# Shaping a nanobody against a nucleotidyl transferase domain protein

Our target is a polymerase nucleotidyl transferase domain-containing protein from the Bacteroidota/Chlorobiota group.

Target sequence: MDLLNKHSKELKTFCKANKIRKLSLFGSYLKSTYNENSDIDLLVQFEDDSGYGLLDIARIERELSEIIGKKVDLRTVDELSRYFRGTIVKEAKVKYEAE

Starting nanobody, numbered sequentially like the target: DVQLVESGGGVVQPGGSLRLSCVASGYVSGISTMGWYRQAPGKEREKVAHILRVGVIVYADSAKGRFTISRDESKNTVYLQMNSLRPEDTAAYYCRALLSGSDNEYWGQGTLVTVSS

Predicted starting complex, target first:
């Protein structure tokens, strides 16, 4: 099926280790423009106490790419436009959520 | 920089086993991912298995169930245990390391695995 489902166990372990609360597909998946050469757009929510800066996010993005086998474009929820944030989050397909 | 040295390649009959080793030296504290790629004659280099610093392991479909990657952090060494080898596993096997916080990747010179009946 999709690459994220193929690696769901590895993603679960990775997300726990990196204080990720929720990880979701969005972007080209939502617009039906996805193909085998497309980057994978992921929306991330971190635990409140992660304390992550830009270098940490870049590292996590790169490591997610290594797990999935395709280039990942990682975005935080806070980066989204206030006018569209609710819609994007609602339509994103959740792939991992912390218990 | 990081230096990677592979060993453990050889000639083996179908159904046999080999264990590859990759020893990392230099700036090893910065390594975020280590793993194995292979390249058969006339084919593109392909991923076999890799292990992240946090312990996450990813296998290619061709390796699942037959190959096992493991790590000895005290020796900065990653192993690939290859069981039930087939002629199509014949390739040069390369160790790869990726540094945390950079785009730098490092490759070993490769170790040859030949599986022939």
């Amino acid at each position: 099926m999709d690459l994220l489902n193929k690696h769901s166990k590895e993603l679960k372990t990775f997300c726990k280790a990196n204080k990720i609360r929720k990880l979701s597909l969005f972007g080209s998946y939502l617009k039906s423009t996805y193909n085998e050469n497309s980057d994978i757009d992921l929306l991330v929510q971190f635990e409140d106490d992660s304390g992550y800066g830009l270098l940490d996010i870049a590292r996590i993005e790169r490591e997610l790419s290594e797990i999935i086998g395709k280039k990942v474009d990682l975005r935080t929820v806070d980066e989204l436009s206030r006018y569209f944030r609710g819609t994007i989050v609602k339509e994103a397909k959740v792939k991992y959520e912390a218990e | 920089d990081v230096q990677l040295v592979e060993s453990g390649g050889g000639v083996v009959q179908p159904g046999g086993s080999l264990r590859l080793s990759c020893v990392a030296s230099g700036y090893v504290s910065g390594i975020s991912t280590m793993g194995w790629y292979r390249q058969a004659p006339g084919k593109e280099r392909e991923k076999v298995a890799h292990i992240l610093r946090v312990g996450v392991i990813v296998y290619a479909d061709s390796a699942k169930g037959r190959f096992t990657i493991s790590r000895d952090e005290s020796k900065n060494t990653v192993y690939l245990q290859m069981n039930s080898l087939r002629p199509e596993d014949t390739a040069a096997y390369y160790c790869r390391a990726l540094l945390s916080g950079s785009d730098n990747e490092y490759w070993g010179q490769g170790t040859l695995v030949t599986v022939s009946s």

Every structure and binding effect here is a computed prediction, with no laboratory measurement behind it.

## I57P

We begin with I57P in the nanobody's CDR2, and the modelled interaction gets weaker. The original isoleucine only grazes the target's E10, yet with proline there the model cannot settle on a binding pose. Proline restricts the backbone and removes an amide hydrogen, so it may disturb the neighbouring V56 and V58, which both rest against the target. We keep the starting design.

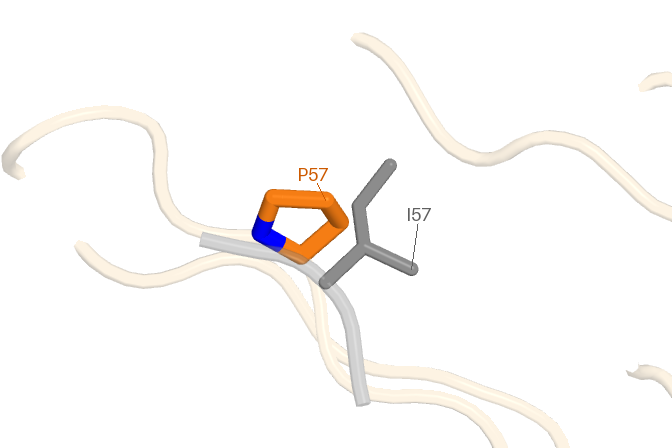
I57P in close-up, with the old side chain gray and the new one orange; target residues, blue in these views, are too distant to appear here. These views use one predicted model apiece and draw its polar contacts as dashes; the text follows the consensus of the predictions, so the two can differ.

## S102E

S102E, in CDR3, leaves predicted affinity about where it was. The serine hydrogen-bonds to the target's R62 through its backbone, and glutamate does the same, without adding a salt bridge. Elsewhere, the nanobody's S100 comes to rest on target R59, while its K47 loses a hydrogen bond to the backbone of target E66. A main-chain contact plausibly cares little which of these side chains is attached. The substitution is not kept.

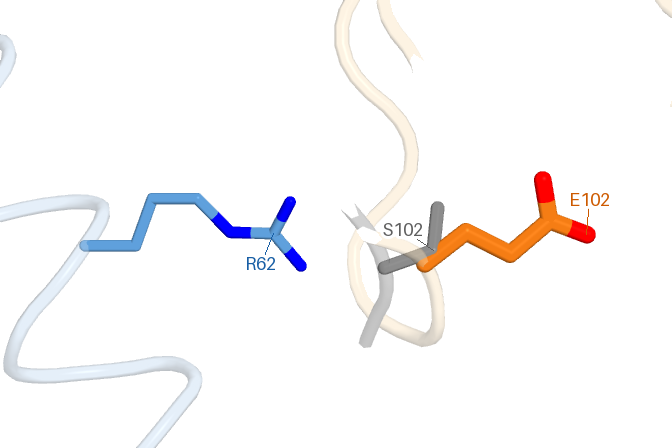
The S102E substitution beside the target's R62.

## V56M

Back in CDR2, V56M gives a poorer predicted binder. Look at how well surrounded the valine is: it sits against E10, T13, F14 and I67, all in helices of the target. With methionine, no reliable pose emerges. Both side chains are hydrophobic, so the likely issue is shape, with a short, branched residue suiting this spot better than a long, flexible one. Valine stays.

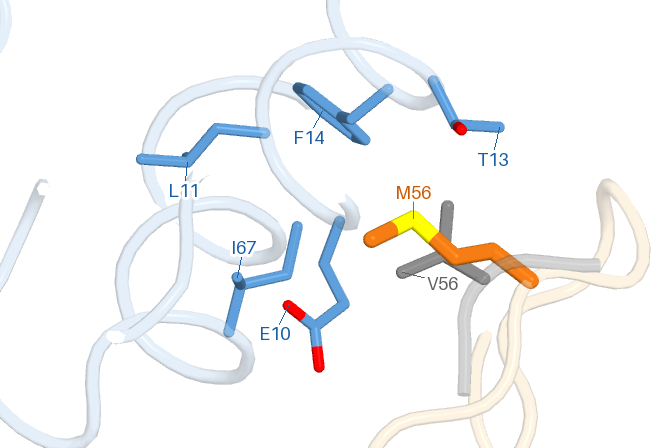
V56M among target residues E10, L11, T13, F14 and I67.

## T33V

Now to CDR1, where T33V is predicted to boost binding. The threonine just brushes the target's E66, and the valine lightly touches both E63 and E66. Such faint contacts do not really explain the gain. The substitution trades a hydroxyl for a methyl at nearly the same size, which might suit a partly sheltered position. T33V becomes the running best, and we build on it.

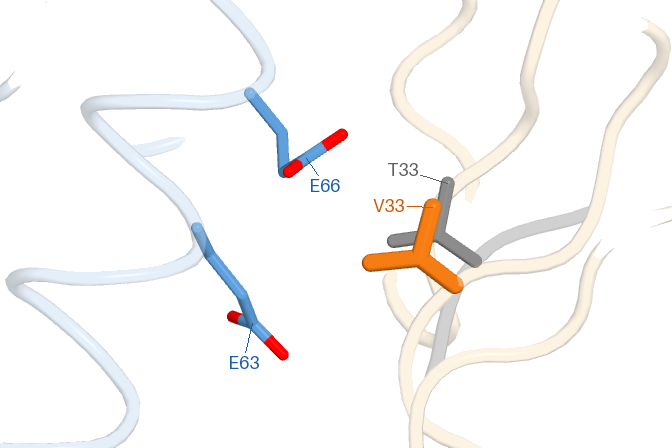
T33V with the target's E63 and E66.

## L52F

With L52F in CDR2, predicted affinity decreases. Leucine lies against the target's F14, E63 and I67. Phenylalanine keeps E63 and I67 and reaches E66, but gives up F14. The nanobody's H50 also loses both its packing on E66 and its hydrogen bond to that residue's backbone, although S32 gains a hydrogen bond to target E63. It seems the ring cannot sit where leucine does, and upsets a neighbour as well. We retain leucine.

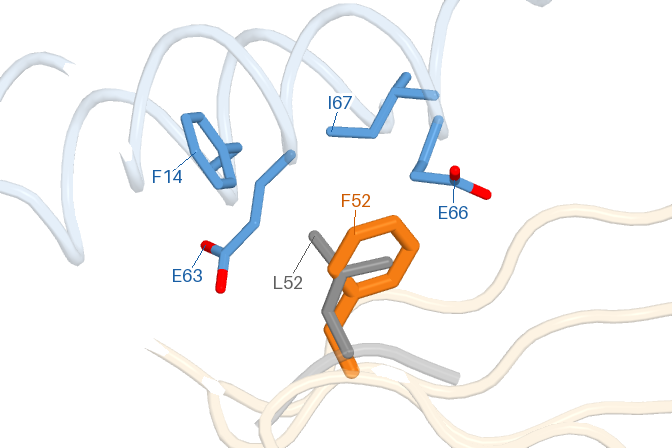
L52F with F14, E63, E66 and I67 of the target.

## L98D

L98D, in CDR3, makes the modelled interaction much weaker. Leucine lies across the target's R62 and E66, a reminder that charged residues have hydrocarbon stems that a nonpolar partner can cover. The aspartate mutant has no dependable pose. Presumably it takes away that cover and brings a negative charge close to E66, whatever attraction R62 might offer. The running best still carries T33V alone.

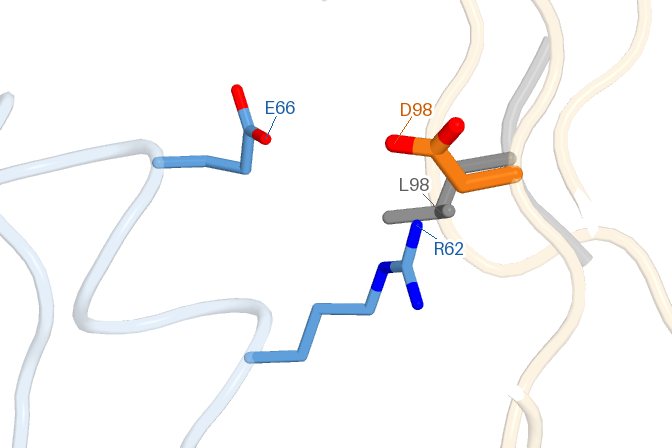
L98D next to target residues R62 and E66.

## H50R

H50R in CDR2 is neither superior nor inferior by the score. Histidine leans on the target's E66 and hydrogen-bonds to its backbone, whereas arginine hardly reaches it and forms no salt bridge. Meanwhile, the nanobody's L99 picks up a backbone hydrogen bond to target R62, and its R96 is no longer close to the like charge of R62. These changes may cancel out. We carry on with histidine.

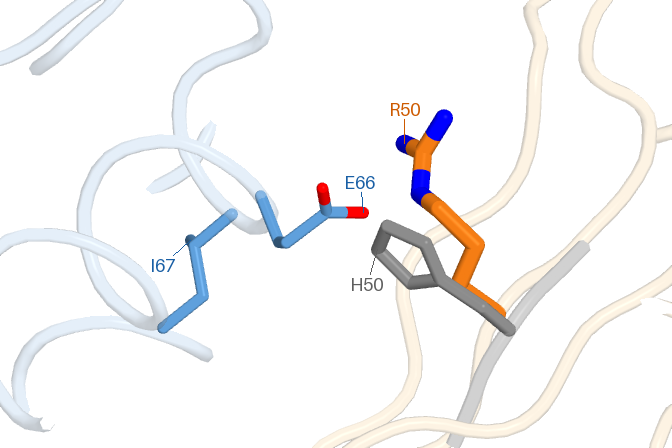
H50R alongside the target's E66 and I67.

## L52R

L52R is predicted to diminish binding sharply. We again give up the leucine's contacts with target F14, E63 and I67, and this time no convincing pose is found. Arginine could in principle pair with E63, but it also brings a long, charged side chain to a hydrophobic patch. Taken with the phenylalanine mutant, this suggests that position 52 needs both nonpolar character and a modest size. The mutant is set aside.

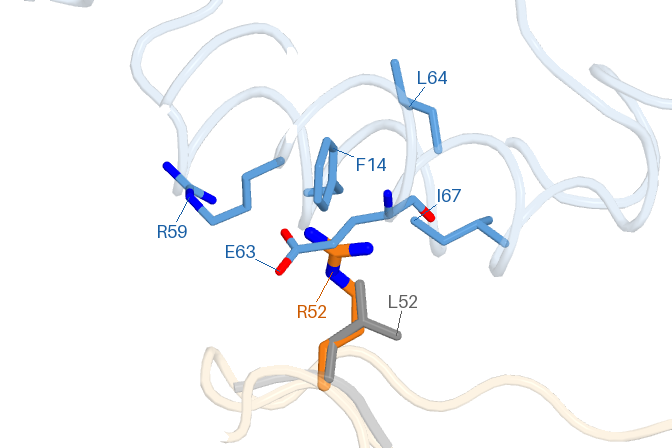
L52R laid onto the earlier design's pose, with target residues F14, R59, E63, L64 and I67.

## D103L

For D103L in CDR3, the modelled interaction is essentially unchanged. Aspartate forms a salt bridge with the target's R62, and leucine packs against that same arginine instead. The nanobody's S32 gains a hydrogen bond to target E63, while S102 loses its backbone bond to R62. So the salt bridge appears dispensable in this setting. With no gain to keep, D103 remains.

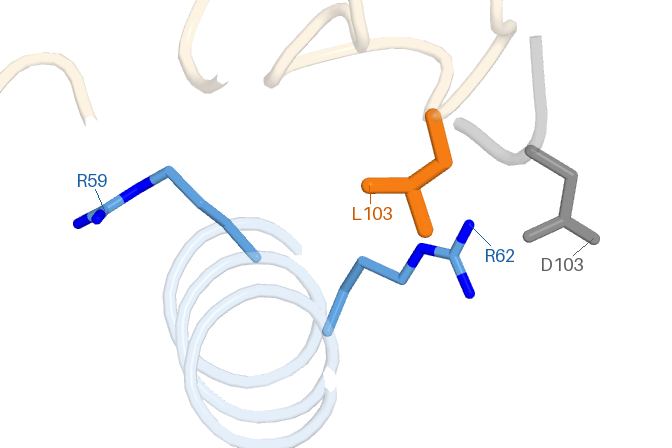
D103L near the target's R59 and R62.

## D103E

The more conservative D103E also has no clear effect on predicted affinity. Glutamate keeps the charge and adds a methylene, yet the salt bridge to target R62 gives way to a glancing contact. Since aspartate, leucine and glutamate all fare alike, we can infer that this side chain contributes little to the prediction here. The running best stands.

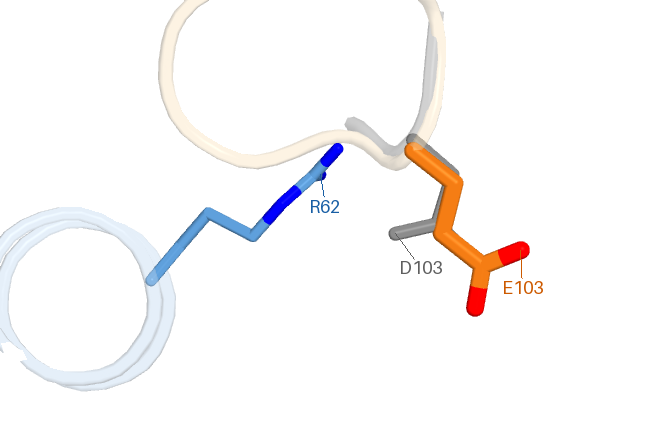
D103E and target residue R62.

## L99N

Predicted affinity increases with L99N, also in CDR3. In the running best, L99 has no consistent contact with the target, and neither does the asparagine that replaces it. The changes are in the rest of the nanobody: S100 now packs against target R62 and hydrogen-bonds to E63, S32 also bonds to E63, and S102 lets go of R62. The effect is probably indirect, with asparagine favoring a loop shape that presents S100 to the target. Our running best is now T33V+L99N.

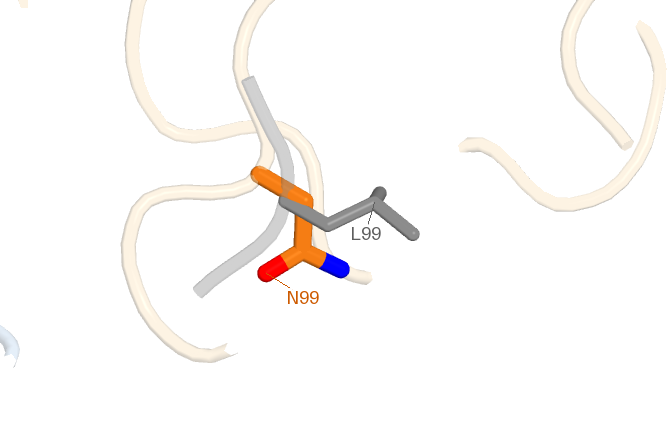
L99N, with no target residue near enough to be drawn.

## L98E

Next door, L98E yields a far poorer predicted binder. The leucine has been covering the target's R62 and E66, and with glutamate the model again finds no trustworthy pose. Extra reach does not rescue what we saw with aspartate. The two mutants point to the same reading: a carboxylate is a poor replacement for a nonpolar surface beside E66. We stay with T33V+L99N.

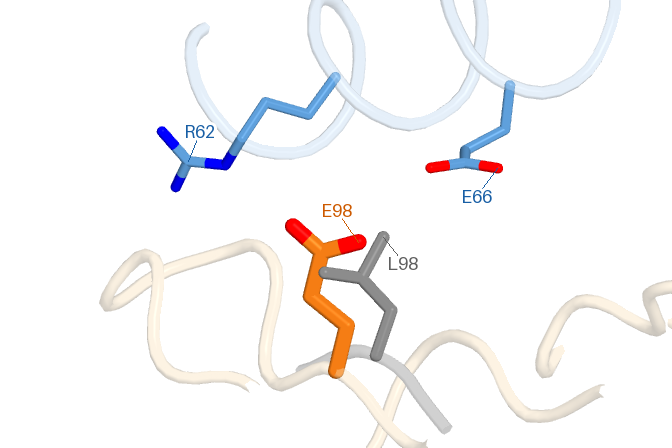
L98E with the target's R62 and E66.

## R96Q

When we make R96Q in CDR3, predicted affinity decreases steeply. The nanobody's arginine forms a salt bridge with target E66, though it also lies near the positive charge of target R62. Glutamine would remove both the attraction and the repulsion, and the mutant cannot be placed on the target with confidence. The bridge, it appears, is worth much more than the repulsion costs. Arginine is retained.

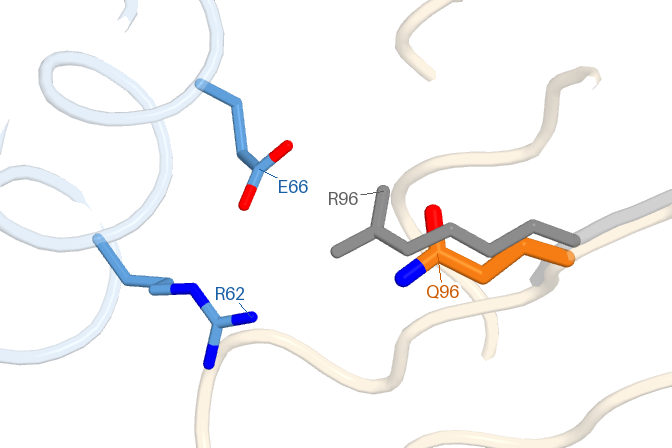
R96Q beside target residues R62 and E66.

## L98F

L98F is superior to the running best by the score. Like leucine, phenylalanine lies on the target's R62 and E66, but it offers a broader, flatter face. Around it, the nanobody's S100 and G101 gain backbone hydrogen bonds to R62, D103 packs against R62, and R96 is no longer near that like charge. In exchange, S32 and L52 lose their contacts with target E63. The ring may help CDR3 settle around R62, supplying the nonpolar cover that both acidic substitutions lack. We carry T33V+L99N+L98F forward.

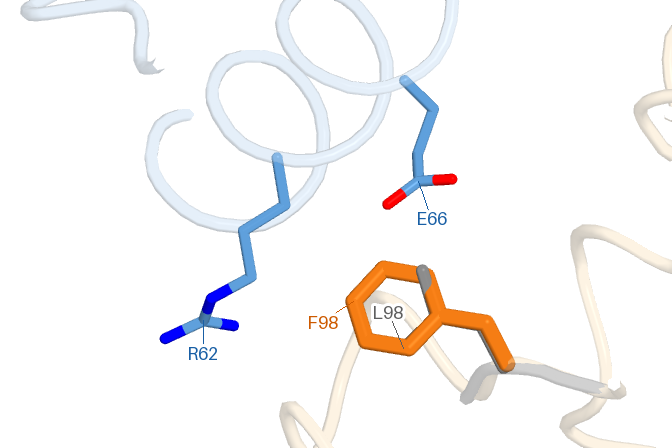
L98F shown with R62 and E66 of the target.

## S100Y

The modelled interaction gets far weaker with S100Y. This CDR3 serine hydrogen-bonds to target R62 through its backbone, and both touches and hydrogen-bonds to target E63. Tyrosine drops those contacts and lies on the target's A58 and R59 instead. The nanobody's G101 loses its bond to R62, D103 stops packing there, and F98 comes off E66, while L52 regains E63. The bulky ring probably cannot occupy the serine's place and pulls the loop out of position. We keep serine.

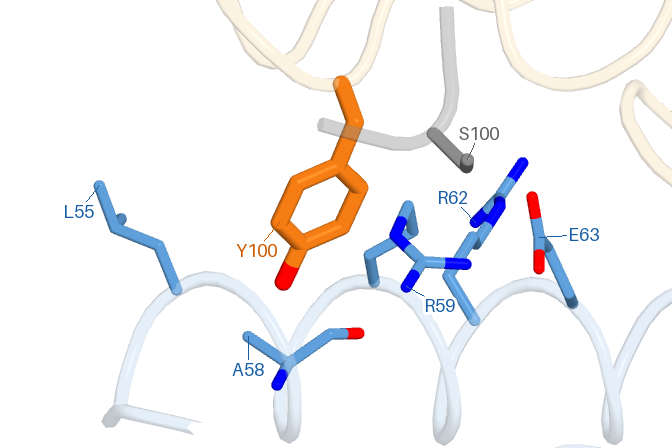
S100Y with target residues L55, A58, R59, R62 and E63.

## R96M

R96M is a much poorer predicted binder than the running best. Here the arginine makes its salt bridge to target E66 without crowding R62. Methionine preserves much of the length but none of the charge, and no credible pose results. With polar glutamine and nonpolar methionine both faring badly, the positive charge is the likeliest missing ingredient. R96 stays.

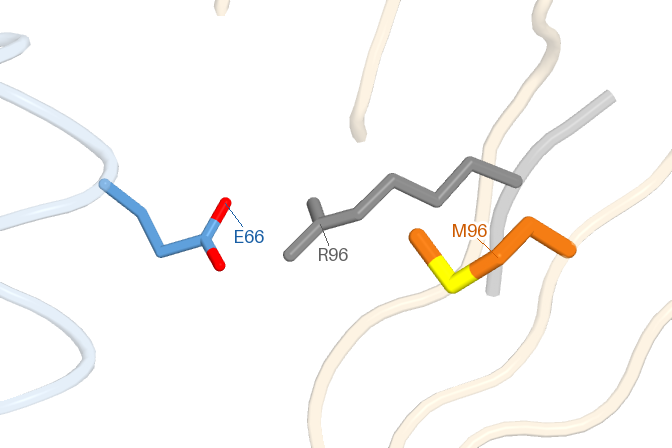
R96M next to the target's E66.

## The design with T33V+L98F+L99N

The best design overall carries T33V+L98F+L99N. It is a far better predicted binder than the starting nanobody, and its interface is modelled with confidence.

Final sequence: DVQLVESGGGVVQPGGSLRLSCVASGYVSGISVMGWYRQAPGKEREKVAHILRVGVIVYADSAKGRFTISRDESKNTVYLQMNSLRPEDTAAYYCRAFNSGSDNEYWGQGTLVTVSS

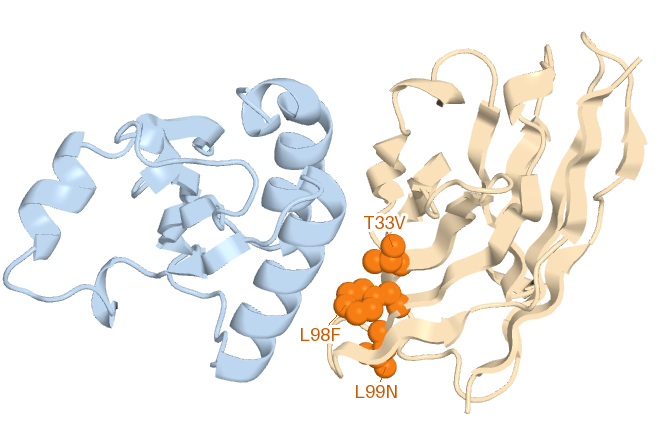
The whole final complex, with the target pale blue, the nanobody pale orange and the side chains that differ from the start as orange spheres.

## What the predictions favor against this target

So what does this helical surface ask for? Around the target's F14 and I67, the predictions favor compact hydrophobic side chains from CDR2, with leucine at 52 and valine at 56. The nanobody's V54 on target A17, V58 on I67 and framework D61 paired with K6 round out that side, although their importance is untested.

Around the target's R62, E63 and E66, they favor a positive charge at nanobody position 96 to pair with E66, and a broad nonpolar side chain at 98, where phenylalanine does best of those tried. A small polar residue at 100 bonds to E63 and, like G101, offers its backbone to R62. Valine at 33 and asparagine at 99 help with little or no direct contact, while positions 50, 102 and 103 tolerate the substitutions tried without gaining from them.

Finally, the predictions argue against acids at 98, a neutral residue at 96, proline at 57, and longer or bulkier side chains at 52, 56 and 100. Although much of this site is charged, simply offering an opposite charge brings no predicted gain in these mutants; the better designs preserve the R96 salt bridge to E66 and pair it with close-fitting nonpolar contacts.